Mutations in a minibinder against a C2H2-type domain-containing protein

The binder covers one face of a helix in its target, a C2H2-type domain-containing protein, together with neighbouring strands and loops. The helical face carries leucine and isoleucine side chains, with acidic residues toward one end and arginines toward the other. The binder has 83 residues and three helices. All structures and binding outcomes described here are computed, and none is measured.

Target sequence: MKKVFCNLFGHHFSISKKVTQHIKEYKCIHCGKQVTTDVNGNLSTLTSELKDINATLEDIYQRRHRAEQQVA

Starting binder sequence: SSSDAGDPPEIRAAKAQAKATIPEVLRLADAHDAGKGSEAEYERAVHKLAKLKIKLTNPDGKLSDKEIDAAADFLLKDIFPDS

Backbone model:
């Protein structure tokens, strides 16, 4: 039912996670399809491999951001 | 082939490389937090992981090596803003 709705009307993506300033994860509010941004704002299916990569990059971003805050 | 055909060989290879690279990145990050290790190795490993993300998000685009490298550099500015 929900999948048929998206085939007719398109997906409605909402942000589900902010990984970094340029990398976000989205989920369709109707069918639950998950996607992530890549270069130039393209959207790609959020596979388990991409989830693991995003989680790693988020961890590195937070480590770098935390260290910068502490330098002051 | 069907619409749900398996991954192309280069995508399968990129997935395998990502699985191997993630623990390498985390080990280098832990070492860096402890004041150990090579910053060049750390940044190189993160750059490699960023390139793998770009490959996995553009399987149909067949981006050139130059385009992949430029996109990875852009992502790294968000993570390594002073590098």

Each step mutates the parent sequence, meaning the best design so far.

Step 1. D33Q leaves predicted binding about the same and is not kept. In binder helix 1, Asp33 forms a salt bridge with target Arg63, whereas glutamine forms a hydrogen bond to it. A neutral polar partner appears sufficient here.

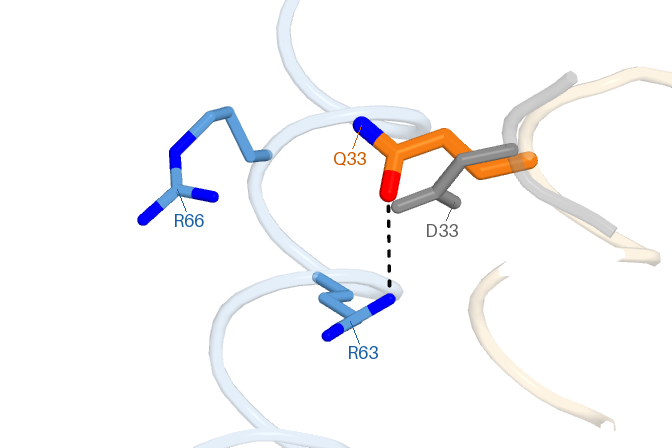
D33Q beside target Arg63 and Arg66, with the old side chain in gray, the new one in orange and target residues in blue. Here and below, any dashes link polar atoms that lie close in one sampled model; the text follows the consensus of the predictions, so the two can differ.

Step 2. K53R is predicted to boost binding and enters the parent sequence. In binder helix 2, Lys53 lies against target Ile23 and Ile53 and hydrogen bonds to Asn54 and the Thr37 backbone. Arginine keeps these contacts and adds a hydrogen bond to target Thr36, probably because its broad guanidinium group can reach more acceptors. Elsewhere, binder Ile79 and Pro81 engage target His65, while binder Leu56 leaves target Leu50.

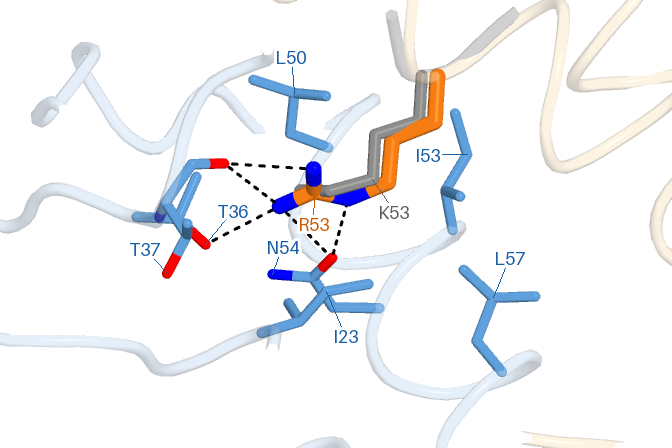
K53R among target Ile23, Thr36, Thr37, Ile53 and Asn54.

Step 3. With A50L, the design is more likely to bind, by the model, and the mutation is kept. Ala50 in binder helix 2 has no stable target contact, but leucine reaches target Leu57, which binder Leu49 now also meets. Fuller burial of this hydrophobic patch plausibly outweighs the contacts lost with target His65 and Ile60.

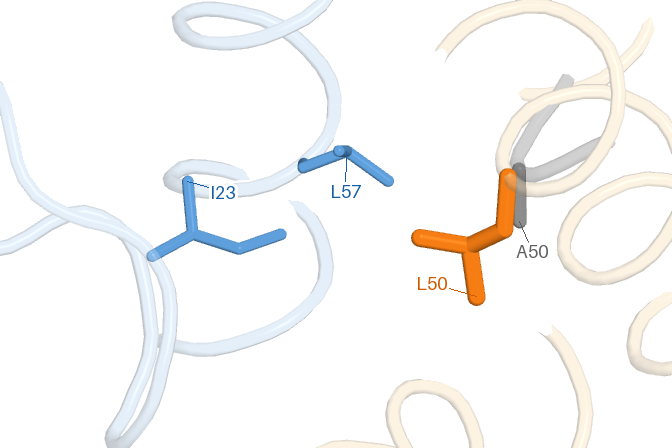
A50L with target Ile23 and Leu57.

Step 4. R53L and T57K together are predicted to diminish binding, so the parent sequence stands. In binder helix 2, Leu53 retains the contacts with target Ile23 and Ile53 but cannot make arginine's hydrogen bonds to Thr36, Thr37 and Asn54. Binder Lys57 gains a hydrogen bond to target Thr36 and loses threonine's contact with Ser44. The lost polar network is a likely cause, although the two mutations are not separated.

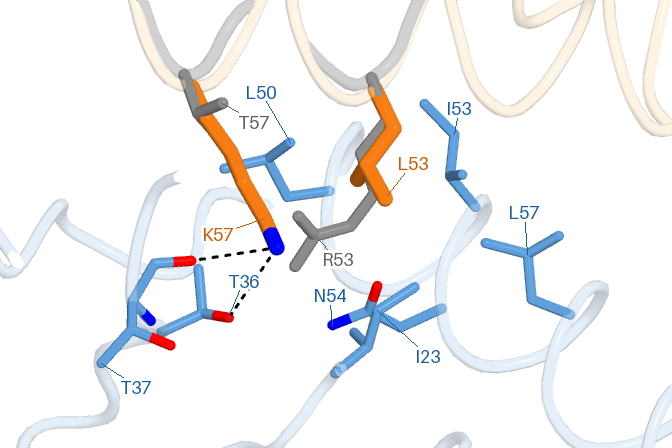
R53L and T57K with target Ile23, Thr36, Thr37, Leu50, Ile53 and Asn54.

Step 5. H32F makes no clear difference to predicted binding and is dropped. At this position in binder helix 1, histidine and phenylalanine both only graze target Arg64, so the ring chemistry probably matters little.

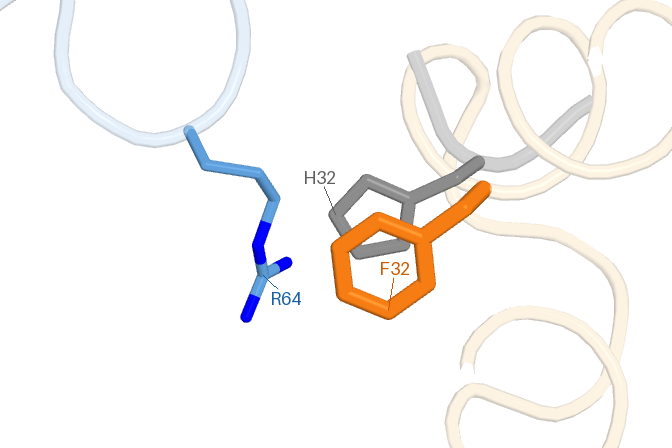
H32F with target Arg64.

Step 6. L26H with L49H makes the design less likely to bind, by the model, and neither is retained. In binder helix 1, Leu26 rests on target Thr56, whereas histidine only brushes Thr56, Asp59 and Arg63. In binder helix 2, His49 keeps leucine's contacts with target Ile53, Thr56 and Leu57. Binder Ile22 also loses target Ile53 and Thr56. Looser packing along helix 1 may explain the result, but neither mutation can be blamed alone.

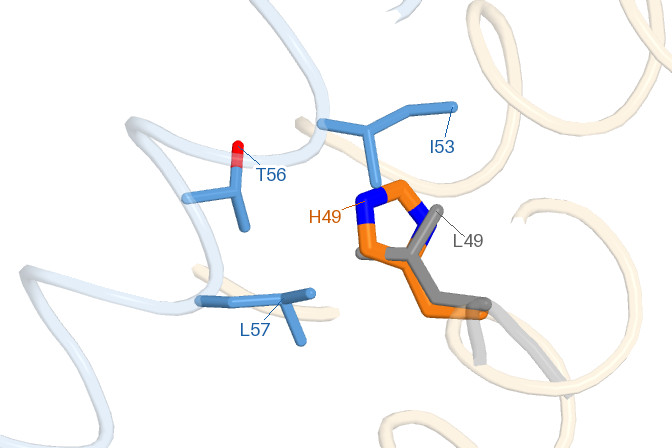
L49H with target Ile53, Thr56 and Leu57.

Step 7. After I54G, predicted binding is essentially unchanged, and the parent sequence stays. Position 54 in binder helix 2 has only marginal contact with target Val39, with or without its side chain. Binder Thr57 gains a hydrogen bond to the target Val39 backbone and binder Leu63 meets target Asn40, without evident benefit.

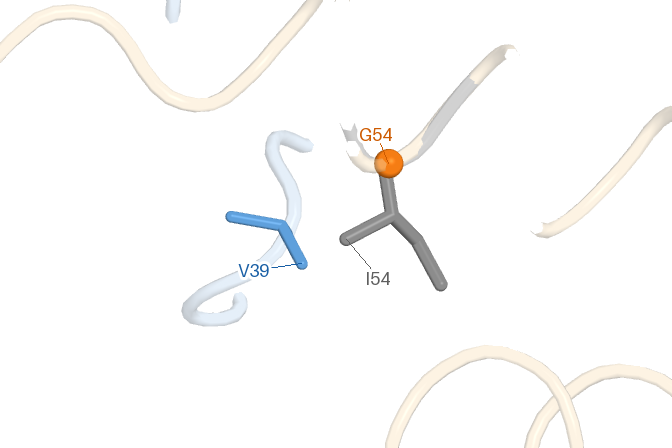
I54G with target Val39.

Step 8. I54G combined with A71G is predicted to boost binding, and both join the parent sequence. Binder position 54 still skims target Val39, as Gly71 in helix 3 now does, where alanine had no stable contact. Since I54G alone is neutral, A71G appears to matter, either by itself or in combination. Elsewhere, binder Asp33 gains a salt bridge to target Arg66, binder Leu56 regains target Leu50, and the binder Thr57 backbone hydrogen bonds to target Ser44. Binder Leu63 and Ile79 lose target Val39 and Ile60, respectively. The glycines may act indirectly, by letting the helices settle differently.

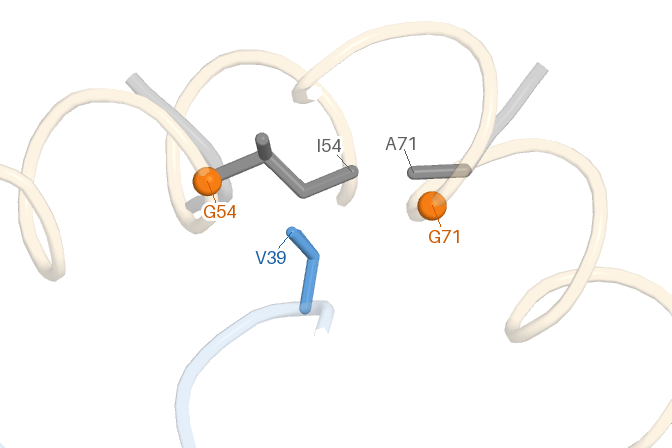
I54G and A71G with target Val39.

Step 9. L26W is neutral for predicted binding and is set aside. Binder Leu26 contacts target Thr56, and tryptophan extends this to Asp59 and Arg63. Covering these charged side chains probably buries little additional hydrophobic surface.

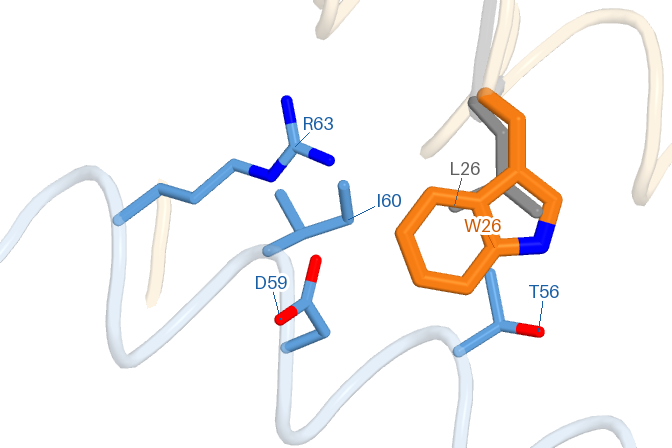
L26W with target Thr56, Asp59, Ile60 and Arg63.

Step 10. D30N and E67D leave the design about as likely to bind, by the model, and are not kept. In binder helix 1, position 30 trades its salt bridge with target Arg63 for a hydrogen bond, and Asp33 loses its bridge to target Arg66. Position 67 in binder helix 3 remains at the fringe of target Val39. These salt bridges seem to be dispensable.

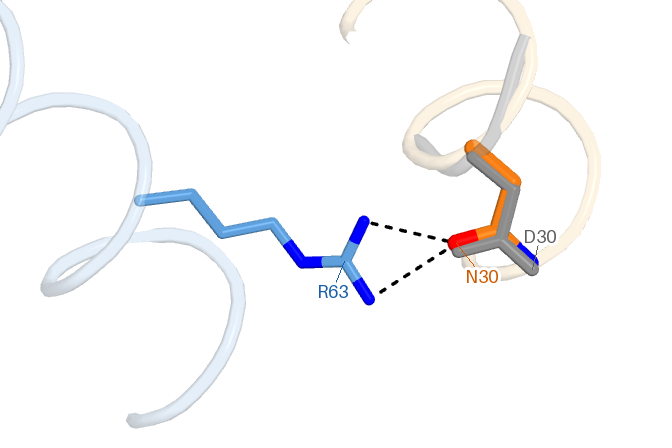
D30N with target Arg63.

Step 11. V25Y is predicted to diminish binding and is discarded. Val25 in binder helix 1 fits against target Thr56 and Ile60, but tyrosine, despite its size, hardly contacts either. Binder Leu26 also loses target Thr56, although binder Val46 gains target Ile60. The ring is probably too large for the space between the helices.

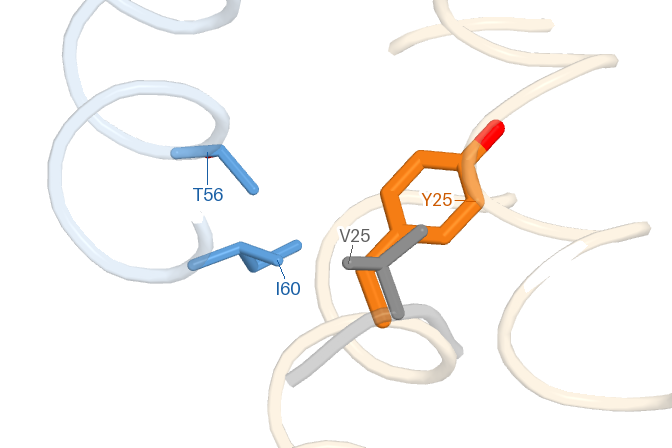
V25Y with target Thr56 and Ile60.

Step 12. T57I yields a design less likely to bind, by the model, so threonine stays. Isoleucine keeps the contacts with target Asp38, Ser44 and Leu50, but the backbone hydrogen bond to Ser44 disappears. Binder Asp33, Leu49 and Leu56 also lose target Arg66, Leu57 and Leu50, respectively. A larger side chain may displace the backbone at this partly polar site.

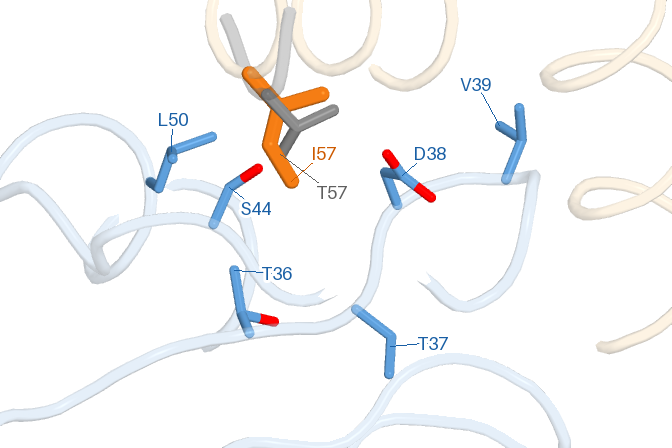
T57I with target Thr36, Asp38, Ser44 and Leu50.

Step 13. L49E has little effect on predicted binding and is not carried forward. Binder Leu49 contacts target Ile53, Thr56 and Leu57, whereas glutamate retains only Ile53. Losing packing and placing a charge near hydrophobic residues would usually be costly, so the contacts do not explain this tolerance.

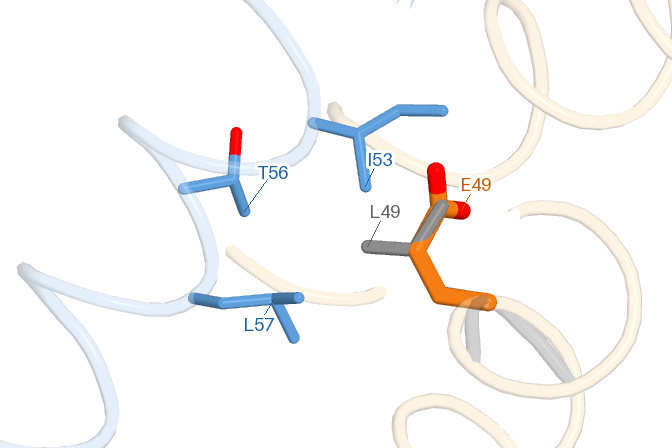
L49E with target Ile53, Thr56 and Leu57.

Step 14. With F80M, predicted binding holds level, and the parent sequence is retained. Both side chains lie against target Arg64 from a binder loop. Binder Ala29 and Ile79 gain contacts with the target helix, while binder Leu75 and Asp78 lose some with the target loop at Thr20 and His22. These shifts may cancel out.

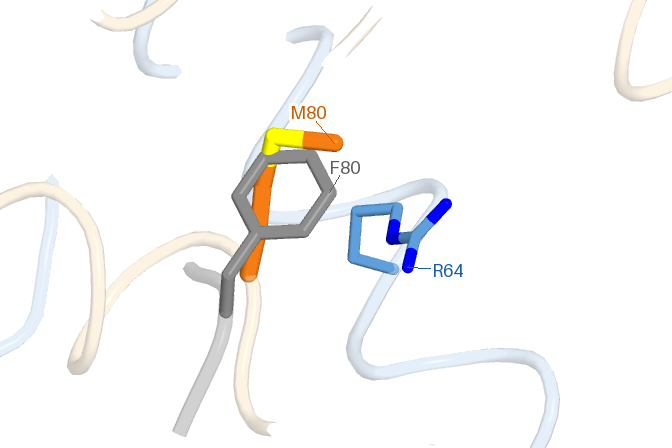
F80M with target Arg64.

Step 15. A29Y and A72M are jointly predicted to diminish binding, and both are dropped. In binder helix 1, Tyr29 adds target Ile60 to alanine's contact with Arg63, while position 72 in helix 3 still scarcely reaches target Val39. Binder Val25 loses target Thr56, and binder Asp33 loses target Arg66. Crowding by tyrosine is plausible, but methionine may also contribute.

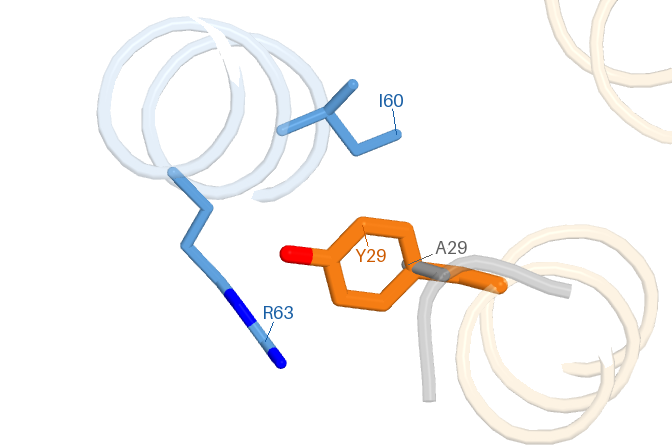
A29Y with target Ile60 and Arg63.

Step 16. F74I is predicted neither to boost nor to diminish binding appreciably, and it is not adopted. Phe74 in binder helix 3 rests on target His22, whereas isoleucine makes no lasting contact, and binder Ile79 loses target Tyr61. These contacts appear to contribute little.

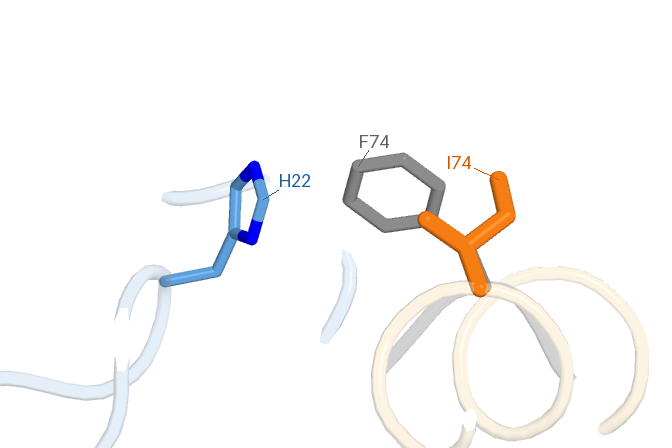
F74I with target His22.

The best design overall comes from step 8 and carries A50L, K53R, I54G and A71G. By the model, it is far more likely to bind than the starting design, and its interface is predicted with confidence.

Final binder sequence: SSSDAGDPPEIRAAKAQAKATIPEVLRLADAHDAGKGSEAEYERAVHKLLKLRGKLTNPDGKLSDKEIDAGADFLLKDIFPDS

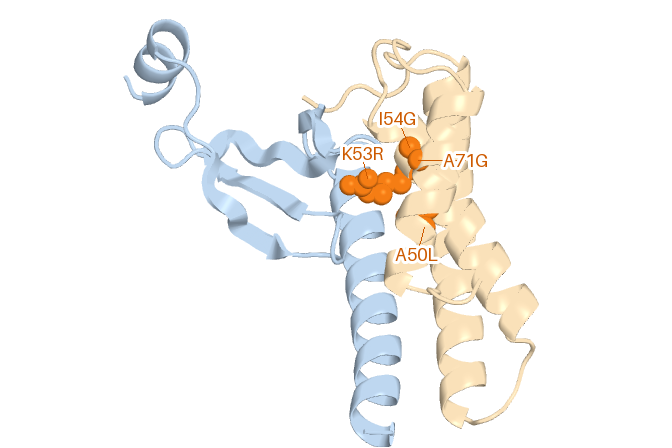
The final complex, with the target in pale blue, the binder in pale orange and the side chains that differ from the start as orange spheres.

The predictions favor a binder that covers the target helix at Ile53, Thr56, Leu57 and Ile60 with aliphatic side chains, notably Ile22, a compact Val25 and a leucine at position 50. They favor arginine at binder position 53, which combines packing with hydrogen bonds to target Thr36, Thr37 and Asn54, and threonine at binder position 57 beside target Ser44. Glycines at binder positions 54 and 71 are favored as a pair.

Near target Arg63, binder positions 30 and 33 each accept an acid or an amide. Binder positions 26, 32, 49, 74 and 80 tolerate the single mutations tried, without predicted gain. The predictions argue against tyrosine at binder position 25 and isoleucine at 57, and against the pairs R53L with T57K, L26H with L49H, and A29Y with A72M. Added bulk appears useful where it reaches uncovered hydrophobic surface or a new hydrogen bond partner, and harmful where it disturbs an already close fit.